Substitutions in a minibinder against a hydrogenase maturation protease

The target was a hydrogenase maturation protease from Bacteroidota.

Target sequence: MNKILILGIGNLLLNDEGIGIRVVNELEKQGIEGADLMDGGTAGFHLMGFIQDYPIVIVVDASLDEYPVGNVRVLNPKYAADFPKQLSAHEIGLKDLLDATCLQGNRPEFYLVAISISDFQDLGMTVSPEAEKAIPVAVKAIRELVENCLSSLT

Starting binder sequence: SIRRRIEPTIRAIELTKIEYDEFRIRARQNGSPEEDVQRFLRLFPKQLIQLREKLRILREIERIIKELEQ

A model of the two together, with the target as the first chain:
């Protein structure tokens, strides 16, 4: 088991809302050393045990924000207020999962790779051109983040 | 595609039950405020309802697909 988990969050059935999972699938296809990969679906409390096994968790998720579609940000939220207000649209979302792990006293260090998408996502399994262009950008950001994290652990 | 969603959903239901039981104990042992613990204890059953409904829908779609293939 590696010390870093890369966790893709999203809904592949809502077009660009699946982008976090698609980035993780691309990383699996290319290969990556020093990290484990997971399709986390739309998140949920069932992930708590898996997350707690890793000192570092890099979450990849869509964000509903004011940045252009396809924009990629790397965040290291320390507090609940540091999370983007609207990650992928789910009732039990990533923030609830992370808050629950904090209440248990065993919280990994979290990084968020946030990929900006539009508010309106129809039912479908297609990626917009703007979001598709974000995939290689997110992959590069994740590889740099993993490299930096591994250097800190050794 | 539907079959690839059914098994993970079953596992998610079972794991959510386990995490619910663990959360009740570990959050209190950590000294978390009881009002925060109670708020999250209400969220676990809501997720279970959603997962069970997702599973029911997935099984219904699978059944319909099998009937059409016959």
């Amino acid at each position: 088991m590696n010390k870093i988990l890369i966790l893709g969050i999203g809904n592949l059935l809502l077009n660009d809302e699946g982008i976090g999972i698609r980035v993780v699938n691309e990383l699996e296809k290319q290969g990556i050393e020093g990290a484990d990969l997971m399709d986390g679906g739309t998140a949920g409390f069932h992930l708590m045990g898996f997350i707690q096994d890793y000192p570092i968790v890099i979450v990849v998720d869509a964000s509903l924000d004011e940045y252009p579609v396809g924009n990629v940000r790397v965040l290291n939220p320390k507090y609940a207020a540091d999370f983007p207000k609207q990650l992928s649209a789910h009732e039990i979302g990533l923030k609830d999962l992370l808050d629950a792990t904090c209440l248990q006293g065993n919280r990994p260090e979290f990084y968020l790779v946030a990929i900006s998408i539009s508010d309106f996502q129809d039912l479908g399994m297609t990626v917009s051109p703007e979001a598709e262009k974000a995939i290689p950008v997110a992959v590069k950001a994740i590889r740099e983040l993993v490299e930096n994290c591994l250097s800190s652990l050794t | 595609s539907i079959r690839r969603r059914i098994e993970p959903t079953i596992r998610a239901i079972e794991l959510t039950k386990i995490e619910y039981d663990e959360f009740r104990i570990r959050a209190r042992q950590n000294g978390s405020p009881e009002e925060d613990v109670q708020r999250f204890l209400r969220l676990f059953p809501k997720q279970l309802i959603q997962l069970r409904e997702k599973l029911r829908i997935l099984r219904e779609i699978e059944r319909i697909i099998k009937e059409l293939e016959q």

All structures and effects on binding described here were predicted by computer, not measured in a laboratory.

According to the predictions, A27K appeared to compromise binding relative to the starting design, which remained the baseline. A27, in the binder's first helix, rested against target L103. The lysine design could not be placed reliably on the target, but a long, charged side chain may have been a poor replacement for a methyl group beside a leucine.

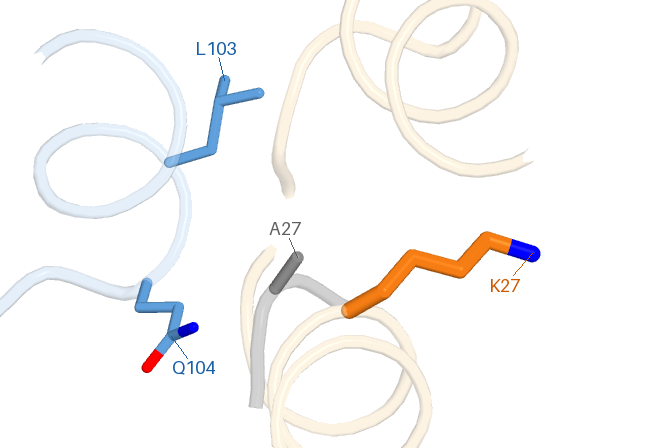
A27K overlaid on the baseline pose near target L103 and Q104, with the old side chain in gray, the new one in orange and target residues in blue. In every panel, a dashed line is a polar contact in that particular model; the text follows the consensus of the predictions, so the two can differ.

The A27R/L43V pair severely compromised predicted affinity and was discarded. In the baseline, binder A27 touched target L103, while L43 in the binder's second helix lay against target F45 and I92. The new design's position was uncertain. Arginine may have crowded one hydrophobic contact, or the shorter valine may have fallen short of the other.

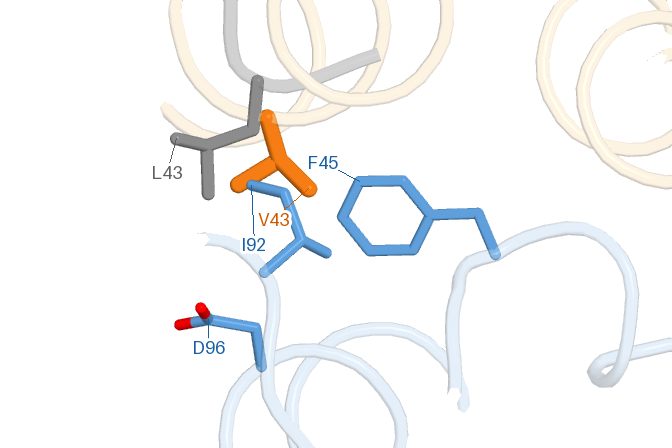
L43V overlaid on the baseline pose, with target F45, I92 and D96.

When F23L was introduced into the baseline, modelled binding declined sharply. Binder F23, in the first helix, had nestled against target A100, L103 and Q104, and no dependable arrangement emerged with leucine. Since leucine is also hydrophobic, the size and flat shape of the ring probably mattered. Phenylalanine stayed.

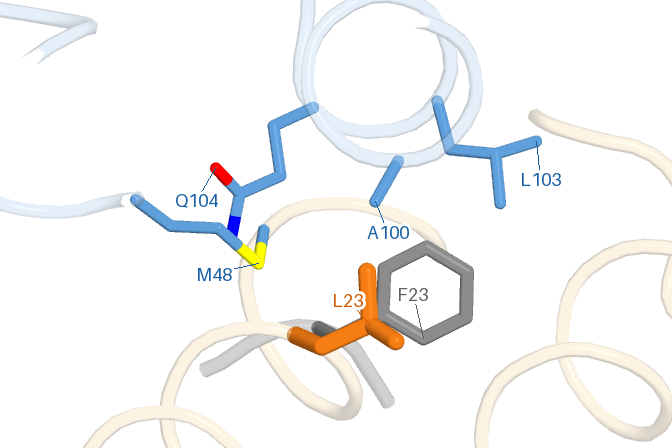
F23L with target M48, A100, L103 and Q104.

Relative to the baseline, L15Q/A27R was expected to bind far worse, and it was dropped. Both substitutions put polar groups at nonpolar positions of the first helix, where L15 had met target H46 and F50 and A27 had met target L103. The new contacts could not be trusted. Both designs containing A27R had now fared very poorly, casting suspicion on the arginine without isolating it.

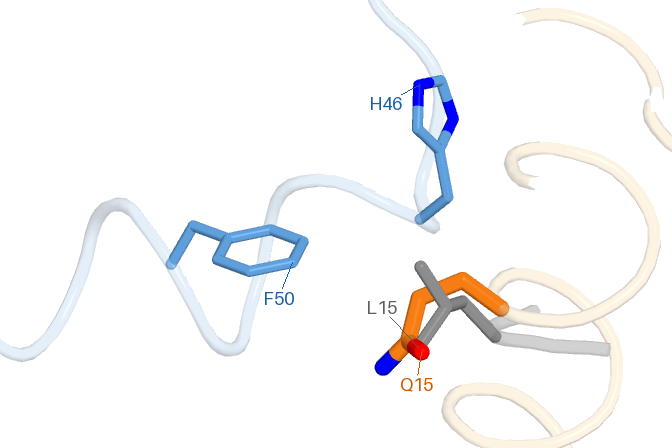
L15Q with target H46 and F50.

Against the target, the A12K design was predicted to perform on par with the baseline, and it was not adopted. Alanine at this first-helix position touched target H46, and so did lysine. Its hydrocarbon stem could plausibly stand in for the methyl group, while its charge found no new partner.

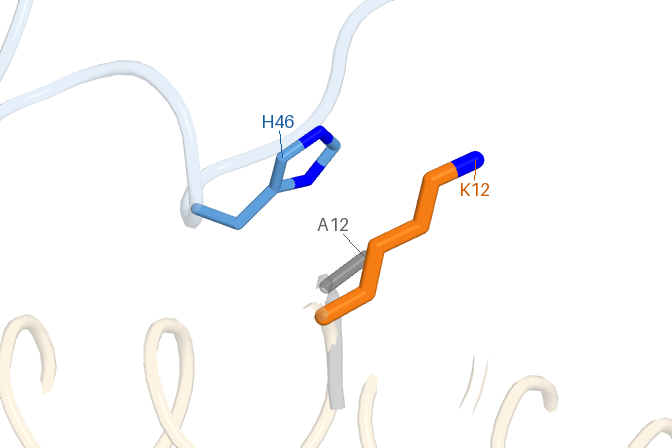
A12K beside target H46.

In the modelling, F44W/Q47Y appeared to weaken binding, so neither second-helix substitution was kept. Binder F44 had contacted target F45 and M48, whereas tryptophan retained only F45. Tyrosine preserved binder Q47's contacts with target G44, F45 and I92, but exchanged a hydrogen bond to the F45 backbone for bonds to target H46 and the A43 backbone. Binder D36 also lost touch with target L103. The two larger rings may have shifted the helix at a cost that the new hydrogen bonds did not repay.

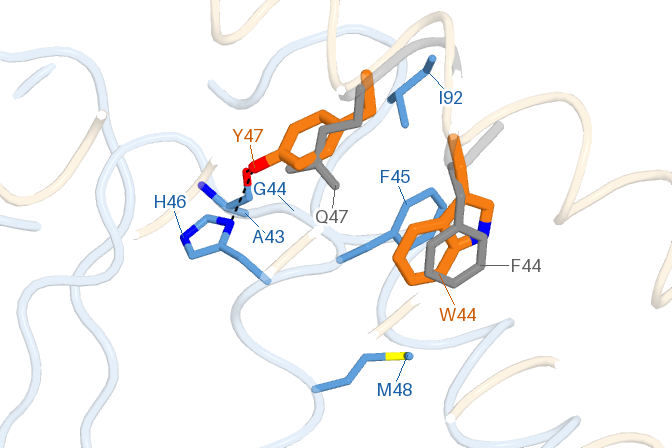
F44W/Q47Y with target A43, G44, F45, H46, M48 and I92.

The A12L substitution compromised computed affinity and was set aside. Where alanine had sat against target H46, leucine gave no trustworthy picture of the complex. Size alone was an unlikely cause, because lysine had been tolerated. Perhaps the branched leucine was harder to accommodate than a slender, flexible chain.

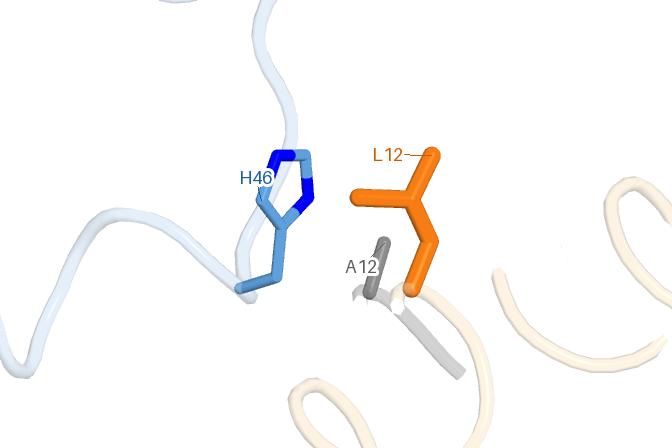
A12L beside target H46.

When I61V was introduced, predicted binding held steady and the baseline was unchanged. Neither side chain at this second-helix position made a persistent contact with the target, so removing one carbon presumably mattered little to the interface.

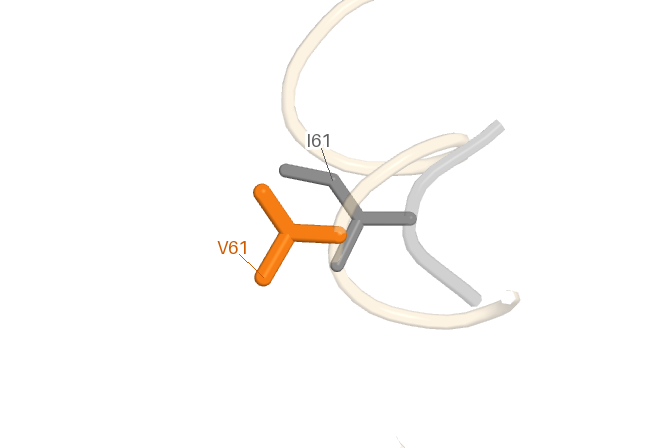
I61V, with no target residue close enough to be drawn.

Compared with the baseline, L15M/A27V was expected to bind worse and was not retained. Flexible methionine replaced the leucine beside target H46 and F50, and valine replaced the alanine beside target L103. Valine is bulkier and less favorable in a helix than alanine, but with two changes and an uncertain placement, the cause remained open.

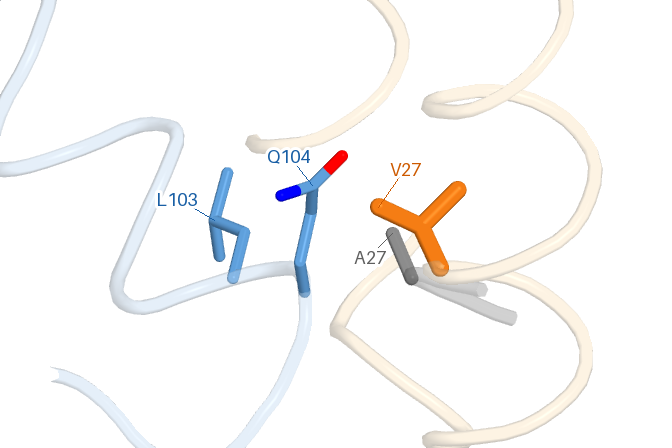
A27V with target L103 and Q104.

The A27I design performed far worse than the baseline in the predictions, and alanine stayed. Isoleucine might seem a natural partner for target L103, yet no convincing complex resulted. With both lysine and isoleucine unfavorable as single substitutions, limited room at binder position 27 was a likelier explanation than charge alone.

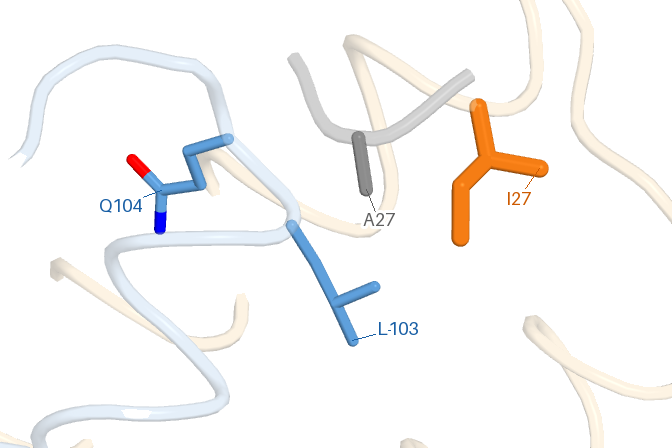
A27I overlaid on the baseline pose, with target L103 and Q104.

By the calculations, R26H appeared to compromise binding, and it was rejected. Both arginine and histidine at this first-helix position leaned on target Q104, so the contacts did not explain the decline. Arginine's longer reach or positive charge may have contributed.

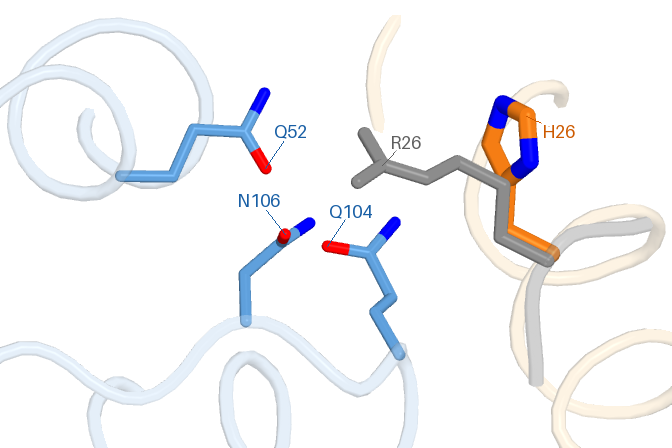
R26H with target Q52, Q104 and N106.

The N30D substitution greatly reduced predicted affinity and was discarded. Binder N30, late in the first helix, had hydrogen-bonded to the backbone of target L103 and touched target Q104. The aspartate design could not be positioned with confidence. Aspartate resembles asparagine in shape but lacks its hydrogen-bond donor, so it may have presented a negative charge to a backbone carbonyl that needed a donor.

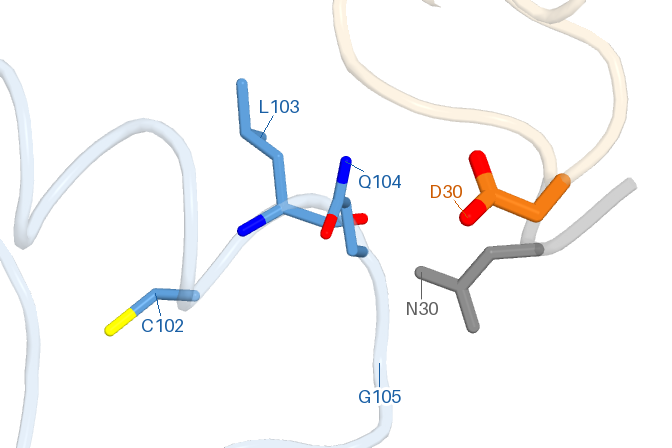
N30D with target C102, L103, Q104 and G105.

When Q47N/K54E was introduced, modelled binding improved, and this design became the baseline. In the second helix, the shorter N47 gave up contact with target G44 but still touched target F45 and I92 and kept the hydrogen bond to the F45 backbone. Binder K54 had lacked a stable partner, whereas E54 contacted and hydrogen-bonded to target T42, a pairing suited to glutamate's ability to accept hydrogen bonds.

Elsewhere, binder R5 gained contact with target L12 and a salt bridge to target D39, while binder F40 parted from target F45 and binder F44 from target M48. These scattered changes suggested that the binder had settled differently, and neither substitution could be credited alone.

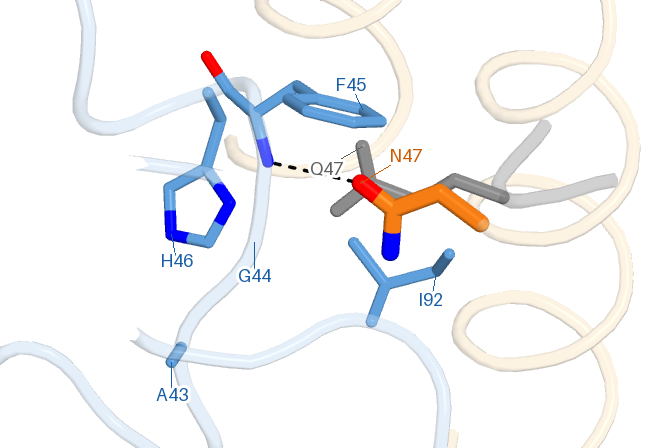
Q47N with target A43, G44, F45, H46 and I92.

Relative to this new baseline, F40V was predicted to bind better, and it was carried forward. The phenylalanine, in the second helix, had lain against target D96, D99, A100 and L103. Valine kept only L103 of these and picked up target F45, while binder R39 formed a salt bridge with target D99. Removing a bulky nonpolar ring from beside two aspartates probably opened the way for a charged partner. A side chain with many neighbors was therefore not necessarily well matched to them.

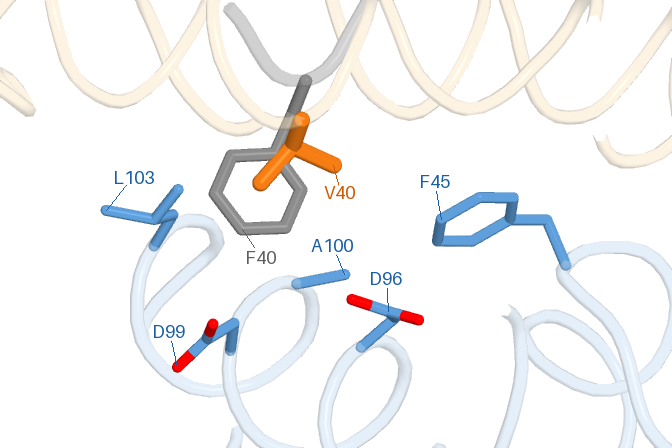
F40V with target F45, D96, D99, A100 and L103.

Against the target, E22D/R26N was computed to perform about as well as the baseline, which stayed in place. Either acid at first-helix position 22 only grazed target Q104. Binder R26 by now hydrogen-bonded to target Q52 as well as touching Q104, whereas asparagine both touched and hydrogen-bonded to Q104. Binder F23 also gained contact with target M48. One polar bond may have compensated for the other, and arginine's length and charge did not seem essential in this setting.

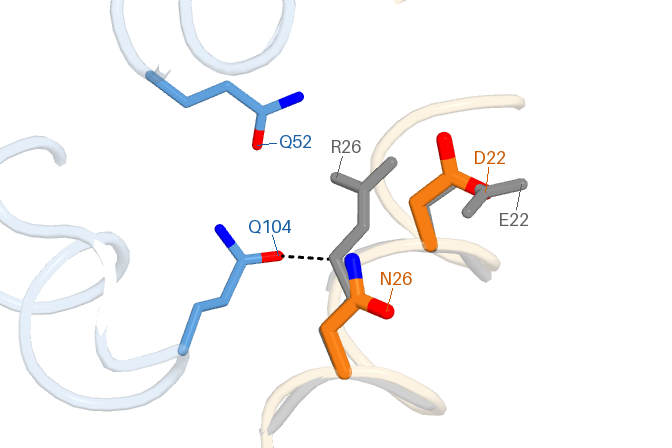
E22D/R26N with target Q52 and Q104.

In the predictions, I2V/R5Y appeared to be neutral, and it was not taken up. Near the start of the first helix, I2 had rested on target M125, while valine merely brushed target L13. Tyrosine kept binder R5's contact with target L12 but lost the salt bridge to target D39. Either the lost interactions contributed little or the aromatic ring made up for them, and the contacts did not settle which.

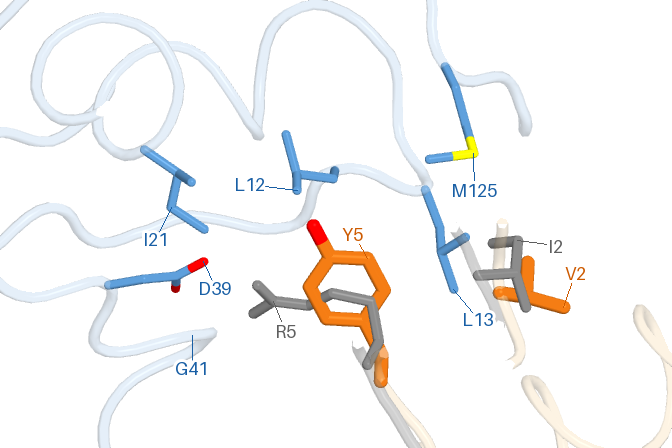
I2V/R5Y with target L12, L13, I21, D39, G41 and M125.

The A12E/A27V pair lowered expected affinity and was dropped. Binder E12 still touched target H46, and V27 reached target Q104 as well as L103, but binder E54 lost its hydrogen bond to target T42. Extra bulk at position 27 may have nudged the binder out of place, in keeping with earlier designs, although the glutamate could also have been responsible.

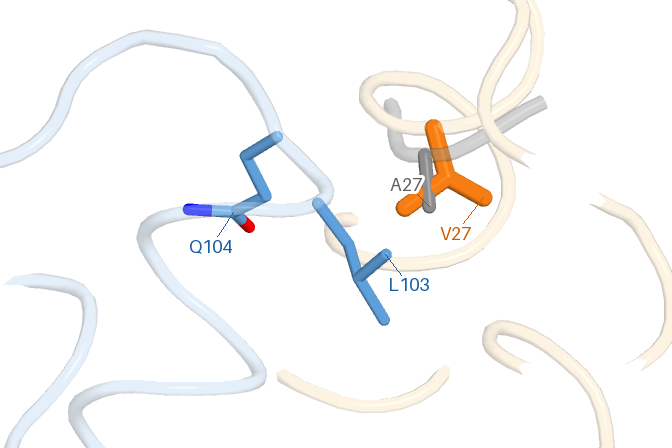
A27V with target L103 and Q104.

The best design overall carried F40V/Q47N/K54E. It was predicted to bind far better than the starting design, with a confidently modelled interface.

Final binder sequence: SIRRRIEPTIRAIELTKIEYDEFRIRARQNGSPEEDVQRVLRLFPKNLIQLREELRILREIERIIKELEQ

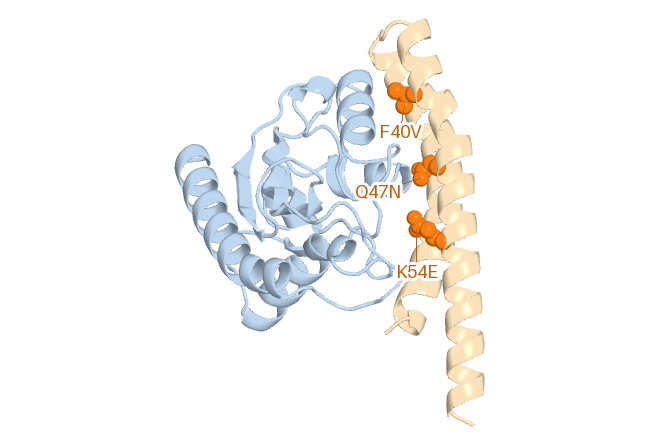
The whole final complex, with the target in pale blue, the binder in pale orange and side chains that differ from the start as orange spheres.

Taken together, the predictions favored a close fit around target L103 and Q104. On the binder, this meant an aromatic ring at position 23, a small alanine at 27 and a neutral amide at 30 able to bond to the target backbone. Position 26 accommodated arginine or, alongside E22D, asparagine. Near target H46 and F50, binder L15 supplied nonpolar contact, though it was never changed alone, and position 12 accepted alanine or lysine.

Around target F45 and I92, the favored second helix offered a compact valine at 40, hydrophobic L43 and F44, and an amide at 47 bonded to the target backbone. N47 was favored jointly with E54, which reached target T42. Salt bridges from binder R39 to target D99 and from binder R5 to target D39 accompanied the gains, although the latter seemed replaceable. The predictions argued against enlarging binder position 27, placing leucine at 12 or 23, histidine at 26 or aspartate at 30, and installing larger aromatics at 44 and 47 together.